# Minibinder variants against a GIY-YIG domain-containing protein

The target was a GIY-YIG domain-containing protein from Magnoliopsida.

Target sequence: MRLLSHTFRCVKPPISNPPLSKSSSSSSKDPTLIVKSEPKPKLKQWCVYLIISSNSPIKTYVGVTLDFDRRLKQHNGEIKGGAKATRAGRPWICACTIHGFKDQSQACEFESKWKKVSRKISYEKKEEDVGKLLDDQTLRLLKHRERALGKVKCLFDCSQFEFDWKLDPF

Starting binder: SFTREHEREIEELFERNPIRAIILAAKAQWENRYALRFGGDGTPEAERRLDELLERFKRRFEEVFRERQ

In silico complex, binder last:
Amino acid sequence: MRLLSHTFRCVKPPISNPPLSKSSSSSSKDPTLIVKSEPKPKLKQWCVYLIISSNSPIKTYVGVTLDFDRRLKQHNGEIKGGAKATRAGRPWICACTIHGFKDQSQACEFESKWKKVSRKISYEKKEEDVGKLLDDQTLRLLKHRERALGKVKCLFDCSQFEFDWKLDPF
Amino acid sequence: SFTREHEREIEELFERNPIRAIILAAKAQWENRYALRFGGDGTPEAERRLDELLERFKRRFEEVFRERQ
Repeated sequence: MRLLSHTFRCVKPPISNPPLSKSSSSSSKDPTLIVKSEPKPKLKQWCVYLIISSNSPIKTYVGVTLDFDRRLKQHNGEIKGGAKATRAGRPWICACTIHGFKDQSQACEFESKWKKVSRKISYEKKEEDVGKLLDDQTLRLLKHRERALGKVKCLFDCSQFEFDWKLDPF
Repeated sequence: SFTREHEREIEELFERNPIRAIILAAKAQWENRYALRFGGDGTPEAERRLDELLERFKRRFEEVFRERQ
């Protein structure tokens, strides 16, 4: 009678209130405060990423964002704004990020090509029937995406891109 | 909850399957945070242990494996 290993007893969180967008111009700073230099903002870059689910169903997801850390929290339901495709299998874990795109259009094109090539190339079929080991499915899916990525790299000048594999399966 | 036995099993797994070990540690970390947020059996101590474990795993995986192959 100990079923603590299944953890989905949560109540659906409510939708946040509509914004009461009001002017908040009451910032008063002493004129004696010297702000010599604001902290320089980190340079935001468009990022294409690969994530993998840690629970069944084991799946991968490719996306694009300006803020990967925030986007991953959205996928995992830690903050609002997640995607329907990533609700199951939470939590999702970063497998790869790619930076160095010149603009959003290039990043979105790369994301789109990676998704398309992933659908076109063959899976490793012998692992489909092994069936039940999450280790096998995880590696199979990550290898599939990395093989697709190799083909996508032939379609772009990747000299400016930085590929950062966190969970390199090879 | 995240026990010392579970942590040891994940550490041992890292030596032969580091990707799976990282995934299991990240899953445990998320489950602990969720349980803390929604009144389950999560603890701040487990969160610290999991944060440290994952940071060590990611550093080891990135430095030993990727740069020196």

Every structure and binding outcome described here was predicted by computation, and none was measured.

## 1. I23V and F61K

The binder bearing I23V and F61K was predicted to engage the target more tightly than the starting binder did, and it became the working design. In the binder's second helix, the smaller Val23 kept isoleucine's contacts with target Ser54 and Leu167. In the third helix, Lys61 traded packing against target Leu167 for a hydrogen bond to the backbone of target Trp165, while binder Phe65 left target Asp168. Neither mutation could be credited alone.

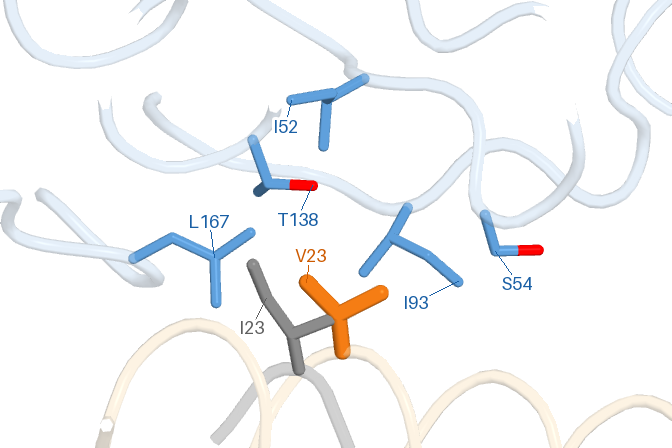
I23V beside target Ser54, Ile93 and Leu167, with the old side chain in gray, the new one in orange and target residues in blue. These views use one predicted model apiece and draw its polar contacts as dashes; the text goes by what most predictions agree on, which may be fewer bonds.

## 2. W30Y and K61Y

Predicted binding with W30Y and K61Y worsened, so both were dropped. Tyr30, in the second helix, still lay against target Asn76, Glu78 and Pro91, but lacked tryptophan's hydrogen bond to Glu78. At binder position 61, the backbone partner changed from target Trp165 to Asp168. The indole may suit its site better than a phenol, though either mutation could have been responsible.

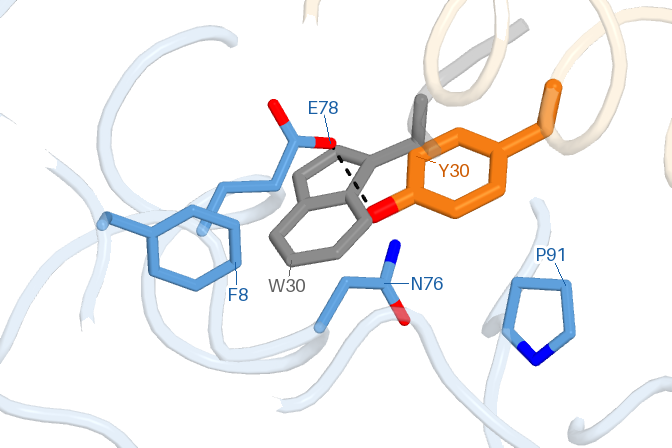
W30Y with target Asn76, Glu78 and Pro91.

## 3. A28P and W30Y

It seemed that A28P and W30Y left computed affinity far lower, and the working design stood. No reliable pose emerged to show what became of binder Trp30's contacts. Binder Ala28 had made no lasting contact, but proline lacks a backbone NH and plausibly disrupted the second helix.

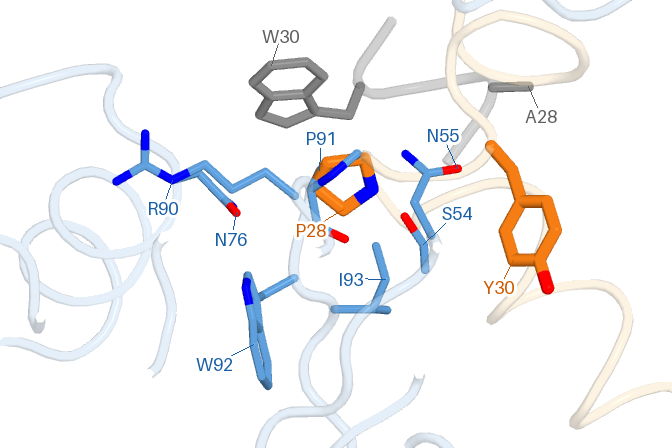
A28P and W30Y laid onto the earlier design's pose, near target Asn55, Asn76 and Pro91.

## 4. Y34K and R37Y

The variant bearing Y34K and R37Y was modelled to hold the target about as tightly as the working design did, and it was not adopted. In the second helix, position 34 had no stable partner before or after. Position 37 exchanged a salt bridge with target Glu78 for packing against target Leu33. Binder Arg20 and Lys61 gained hydrogen bonds to the target backbone, perhaps offsetting the lost charge pair.

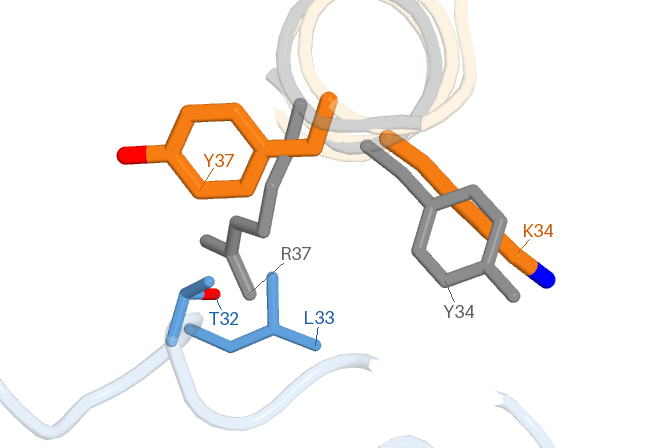
Y34K and R37Y near target Thr32 and Leu33, with the old binder laid onto the new pose.

## 5. I19L and E31Y

Modelled binding with I19L and E31Y weakened, and neither second-helix mutation was kept. Ile19 had rested on target Leu167, Asp168 and Pro169, whereas Leu19 retained Leu167 and turned toward target Thr138, Leu139 and Leu142. Tyr31, replacing an unengaged glutamate, reached target Pro13 and Pro91 and hydrogen-bonded to target Asn55. Added contacts thus did not guarantee a better design.

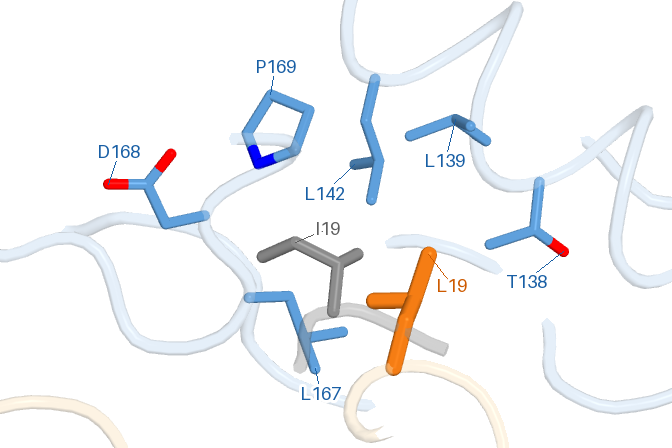
I19L among target Thr138, Leu139, Leu142 and Leu167.

## 6. E9L and E31N

E9L and E31N appeared to leave predicted affinity much lower and were discarded. Position 9, in the first helix, stayed without a steady partner, and the previously unengaged position 31 only grazed target Val11. As the binder shifted, its Ile19 lost target Pro169 and its Val23 lost target Leu167, so the cost may have come indirectly through lost hydrophobic packing.

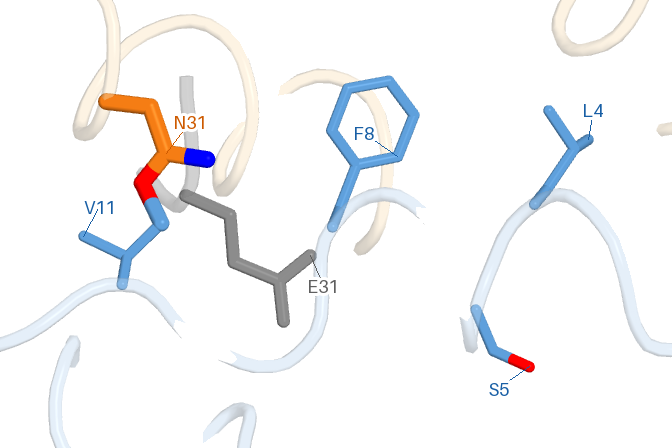
E31N with target Leu4, Phe8 and Val11.

## 7. F2I and K27E

The binder bearing F2I and K27E was predicted to engage the target far less tightly than the working design, which was retained. The variant could not be placed reliably. Binder Phe2, in the opening loop, had lacked a stable contact, whereas Lys27, in the second helix, had lain along target Ser54 and Pro91 and hydrogen-bonded to target Asn55. Shorter, negative and unable to donate that bond, glutamate was the likelier cause.

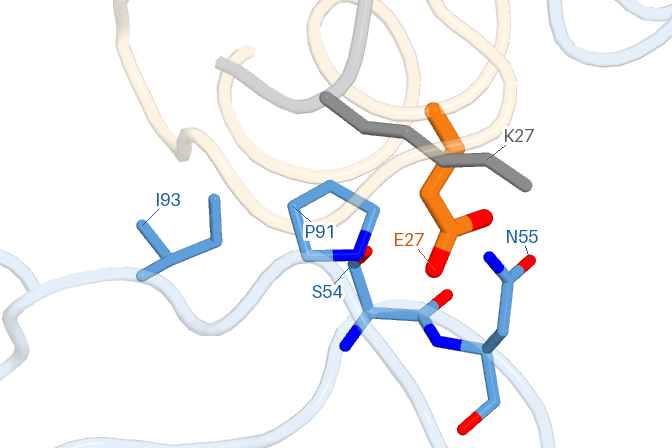
K27E laid onto the earlier design's pose, beside target Ser54, Asn55 and Pro91.

## 8. N17K and F38H

Computed binding with N17K and F38H improved, and both loop mutations entered the working design. Asn17 had hydrogen-bonded to target Asp136. Lys17 packed against target Asp135 and Asp136 and bonded to the Asp135 backbone, while position 38 had no steady contact in either form. A long, positive side chain plausibly suited this acidic loop, although it was not tested alone. The shifted pose also brought binder Phe65 onto target Phe170 and binder Lys61 to the backbone of target Asp168.

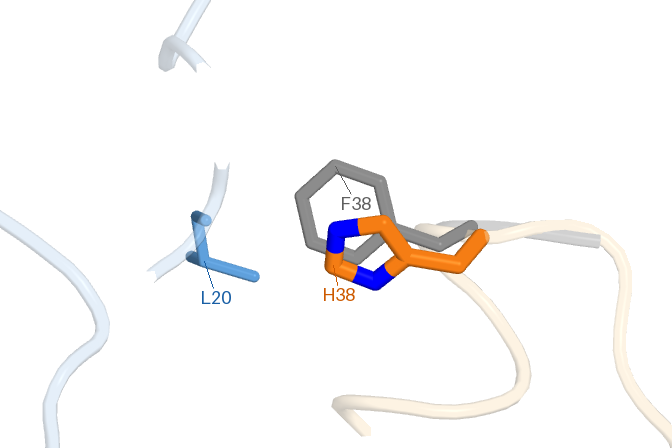
F38H near target Leu20, with the old binder laid onto the new pose.

## 9. H6E and F65K

It seemed that H6E and F65K left expected affinity lower, so the pair was set aside. Position 6, in the first helix, had no lasting contact either way. In the third helix, Lys65 gave up aromatic packing on target Phe170 for a salt bridge with target Asp168. The loss could have reflected that exchange or the new charge at position 6.

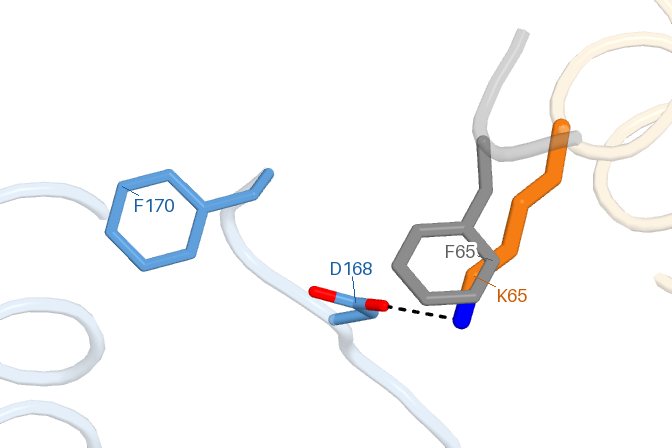
F65K with target Asp168 and Phe170.

## 10. K27R and K61Y

The variant carrying K27R and K61Y was computed to bind far less tightly than the working design and was dropped. Arg27 preserved lysine's contacts with target Ser54, Asn55 and Pro91. Tyr61 kept the backbone hydrogen bond to target Asp168 and added packing there. Binder Phe65 lost target Phe170, but otherwise the contacts did little to explain so large a decline.

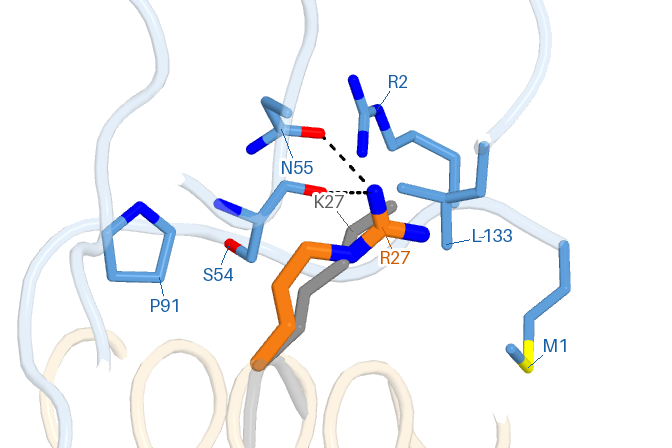
K27R near target Ser54, Asn55 and Pro91, with the old binder laid onto the new pose.

## 11. K27R and D41R

Predicted binding with K27R and D41R worsened greatly, and neither was kept. Arg27 retained the hydrogen bond to target Asn55 and added one to the backbone of target Ser54, while loop position 41 remained unengaged. The binder, however, took a different pose. Both Arg27 variants fared badly, suggesting that positive charge alone was insufficient and that the broad guanidinium group fitted less well.

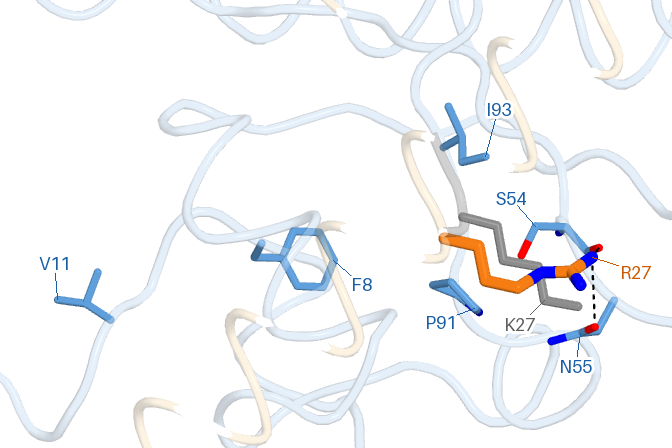
K27R with target Ser54, Asn55, Pro91 and Ile93.

## 12. K27N and A28T

K27N and A28T appeared to leave modelled affinity far lower, and the working design was unchanged. Asn27 held none of lysine's contacts with target Ser54, Asn55 and Pro91, position 28 still had no partner, and the binder settled differently. Asparagine was probably too short, and the branched threonine may also have strained the helix.

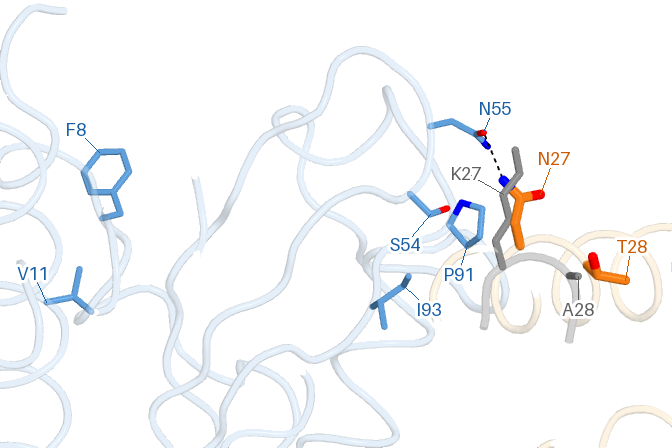
K27N and A28T near target Ser54, Asn55 and Pro91.

## 13. I19V and E31R

The binder bearing I19V and E31R was expected to engage the target less tightly than the working design and was not taken forward. Ile19 had brushed target Thr138, Leu139, Leu142 and Asp168, and Val19 settled on Leu139 in a different pose. Arg31, like glutamate, found no steady partner. These contacts offered no clear explanation.

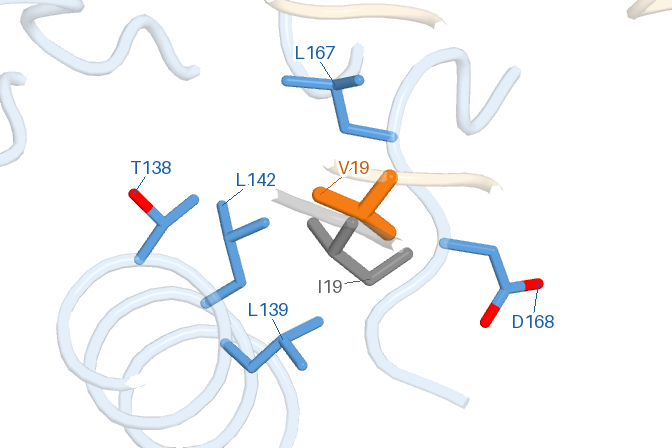
I19V among target Thr138, Leu139, Leu142 and Asp168.

## 14. E31Q and K61R

Computed binding with E31Q and K61R worsened, so both were left out. Gln31 gained contact with target Phe8, and Arg61 added a salt bridge to the existing backbone hydrogen bond with target Asp168. Binder Lys27 lost its packing against target Asn55, which may have outweighed those gains.

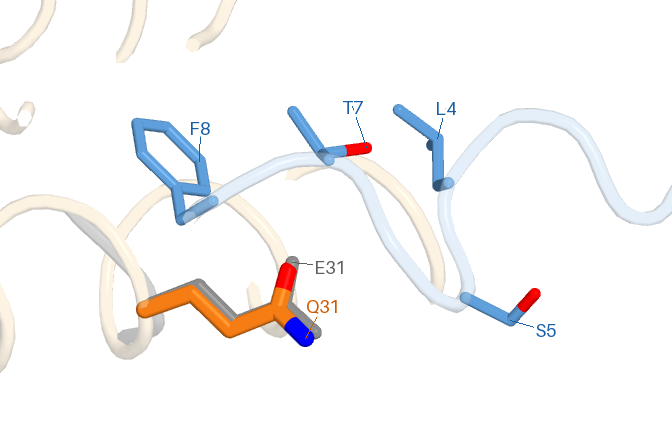
E31Q near target Leu4, Thr7 and Phe8, with the old binder laid onto the new pose.

## 15. K17R and V23L

It seemed that K17R and V23L left predicted affinity much lower, and the pair was rejected. Arg17 only skimmed target Asp135, where lysine had engaged both Asp135 and Asp136. Leu23 lay against target Ile93 instead of valine's partners, target Ser54 and Leu167. Either larger side chain may have been hard to seat.

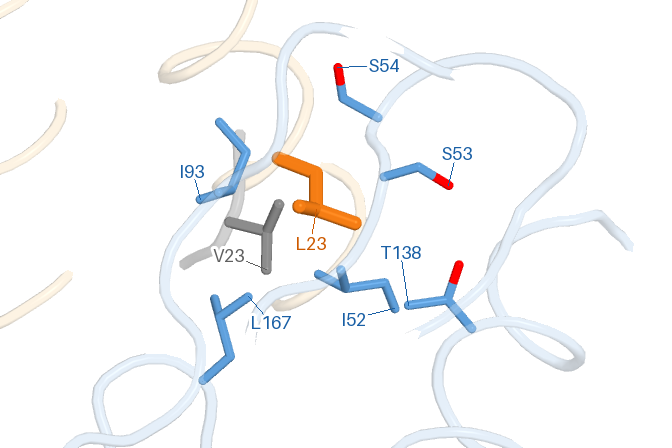
V23L with target Ser54, Ile93 and Leu167.

## 16. K61F and F65K

The binder bearing K61F and F65K was predicted to engage the target more tightly than the working design, and replaced it. Phe61 exchanged lysine's backbone hydrogen bond for packing against target Asp168 and Phe170. Lys65 maintained contact with target Phe170 and formed a salt bridge with target Asp168. Binder Val64 also reached Phe170, and binder Ile19 regained target Leu167 and Pro169. F65K had fared worse in variant 9, so it may have needed an aromatic neighbor at position 61, or H6E may have caused that earlier loss.

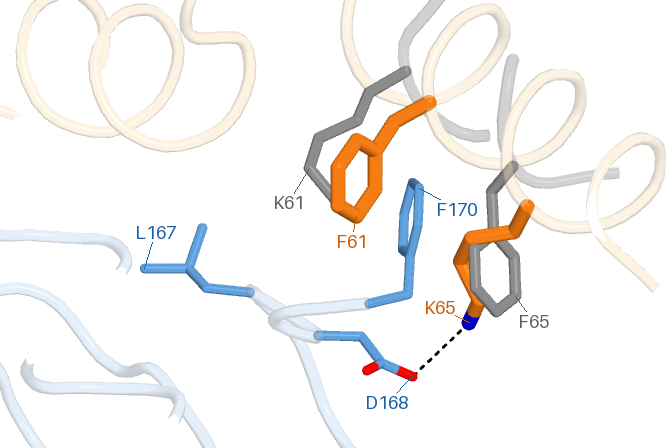
K61F and F65K with target Leu167, Asp168 and Phe170.

## 17. L24R and A35L

Modelled binding with L24R and A35L worsened sharply, and neither second-helix mutation was retained. Leu24 had rested against target Leu3, and Ala35 had scarcely reached target Arg9. With no dependable pose, the cause stayed uncertain, although placing a charge at a hydrophobic contact was a plausible one.

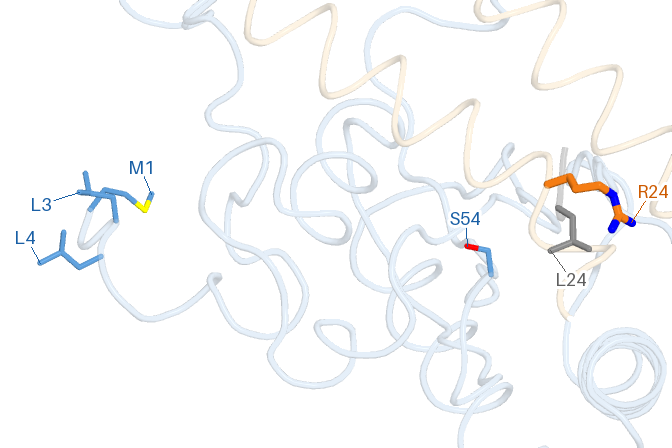
L24R near target Met1, Leu3 and Leu4.

## What the predictions favored

The best design overall was variant 16: SFTREHEREIEELFERKPIRAIVLAAKAQWENRYALRHGGDGTPEAERRLDELLERFKRRFEEVKRERQ

It differed from the starting binder by N17K, I23V, F38H and F65K, with Phe61 restored. It was predicted to bind far better than the start, through a confidently modelled interface.

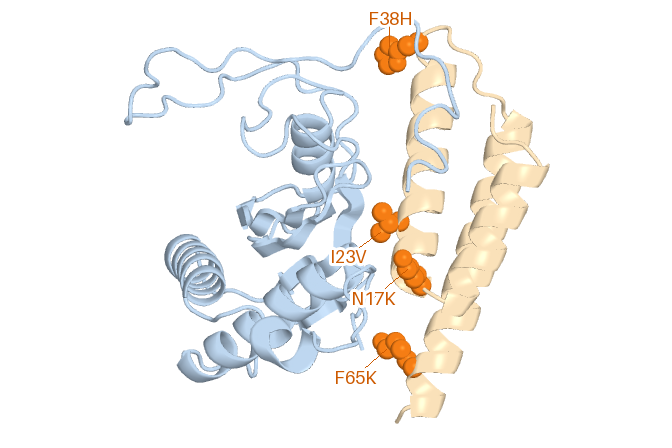
The whole final complex, with the target in pale blue, the binder in pale orange and side chains that differ from the start as orange spheres.

The binder's second helix carried the center of the interface. The predictions favored isoleucine at position 19 against target Leu167 and Pro169, a compact valine at 23 against target Ser54, and leucine at 24 against target Leu3. They also favored lysine at 27, reaching target Ser54, Asn55 and Pro91, and tryptophan at 30, combining broad packing with a hydrogen bond to target Glu78. Binder Phe2, His6, Glu31 and Tyr34 helped hold the target's N-terminal stretch.

Around this center, the favored design paired lysines with acidic target loops, placing Lys17 at target Asp135 and Asp136, and Lys65 at target Asp168. Binder Phe61 and Val64 supplied a hydrophobic surface for target Phe170.

Because mutations came in pairs, these individual preferences remained inferences. The predictions argued against replacing binder Lys27, even with arginine, putting proline in the second helix, charging position 24, or using arginine at 17 together with leucine at 23. Variants that altered binder Ile19, Trp30 or Glu31 also fared worse, even when they gained contacts.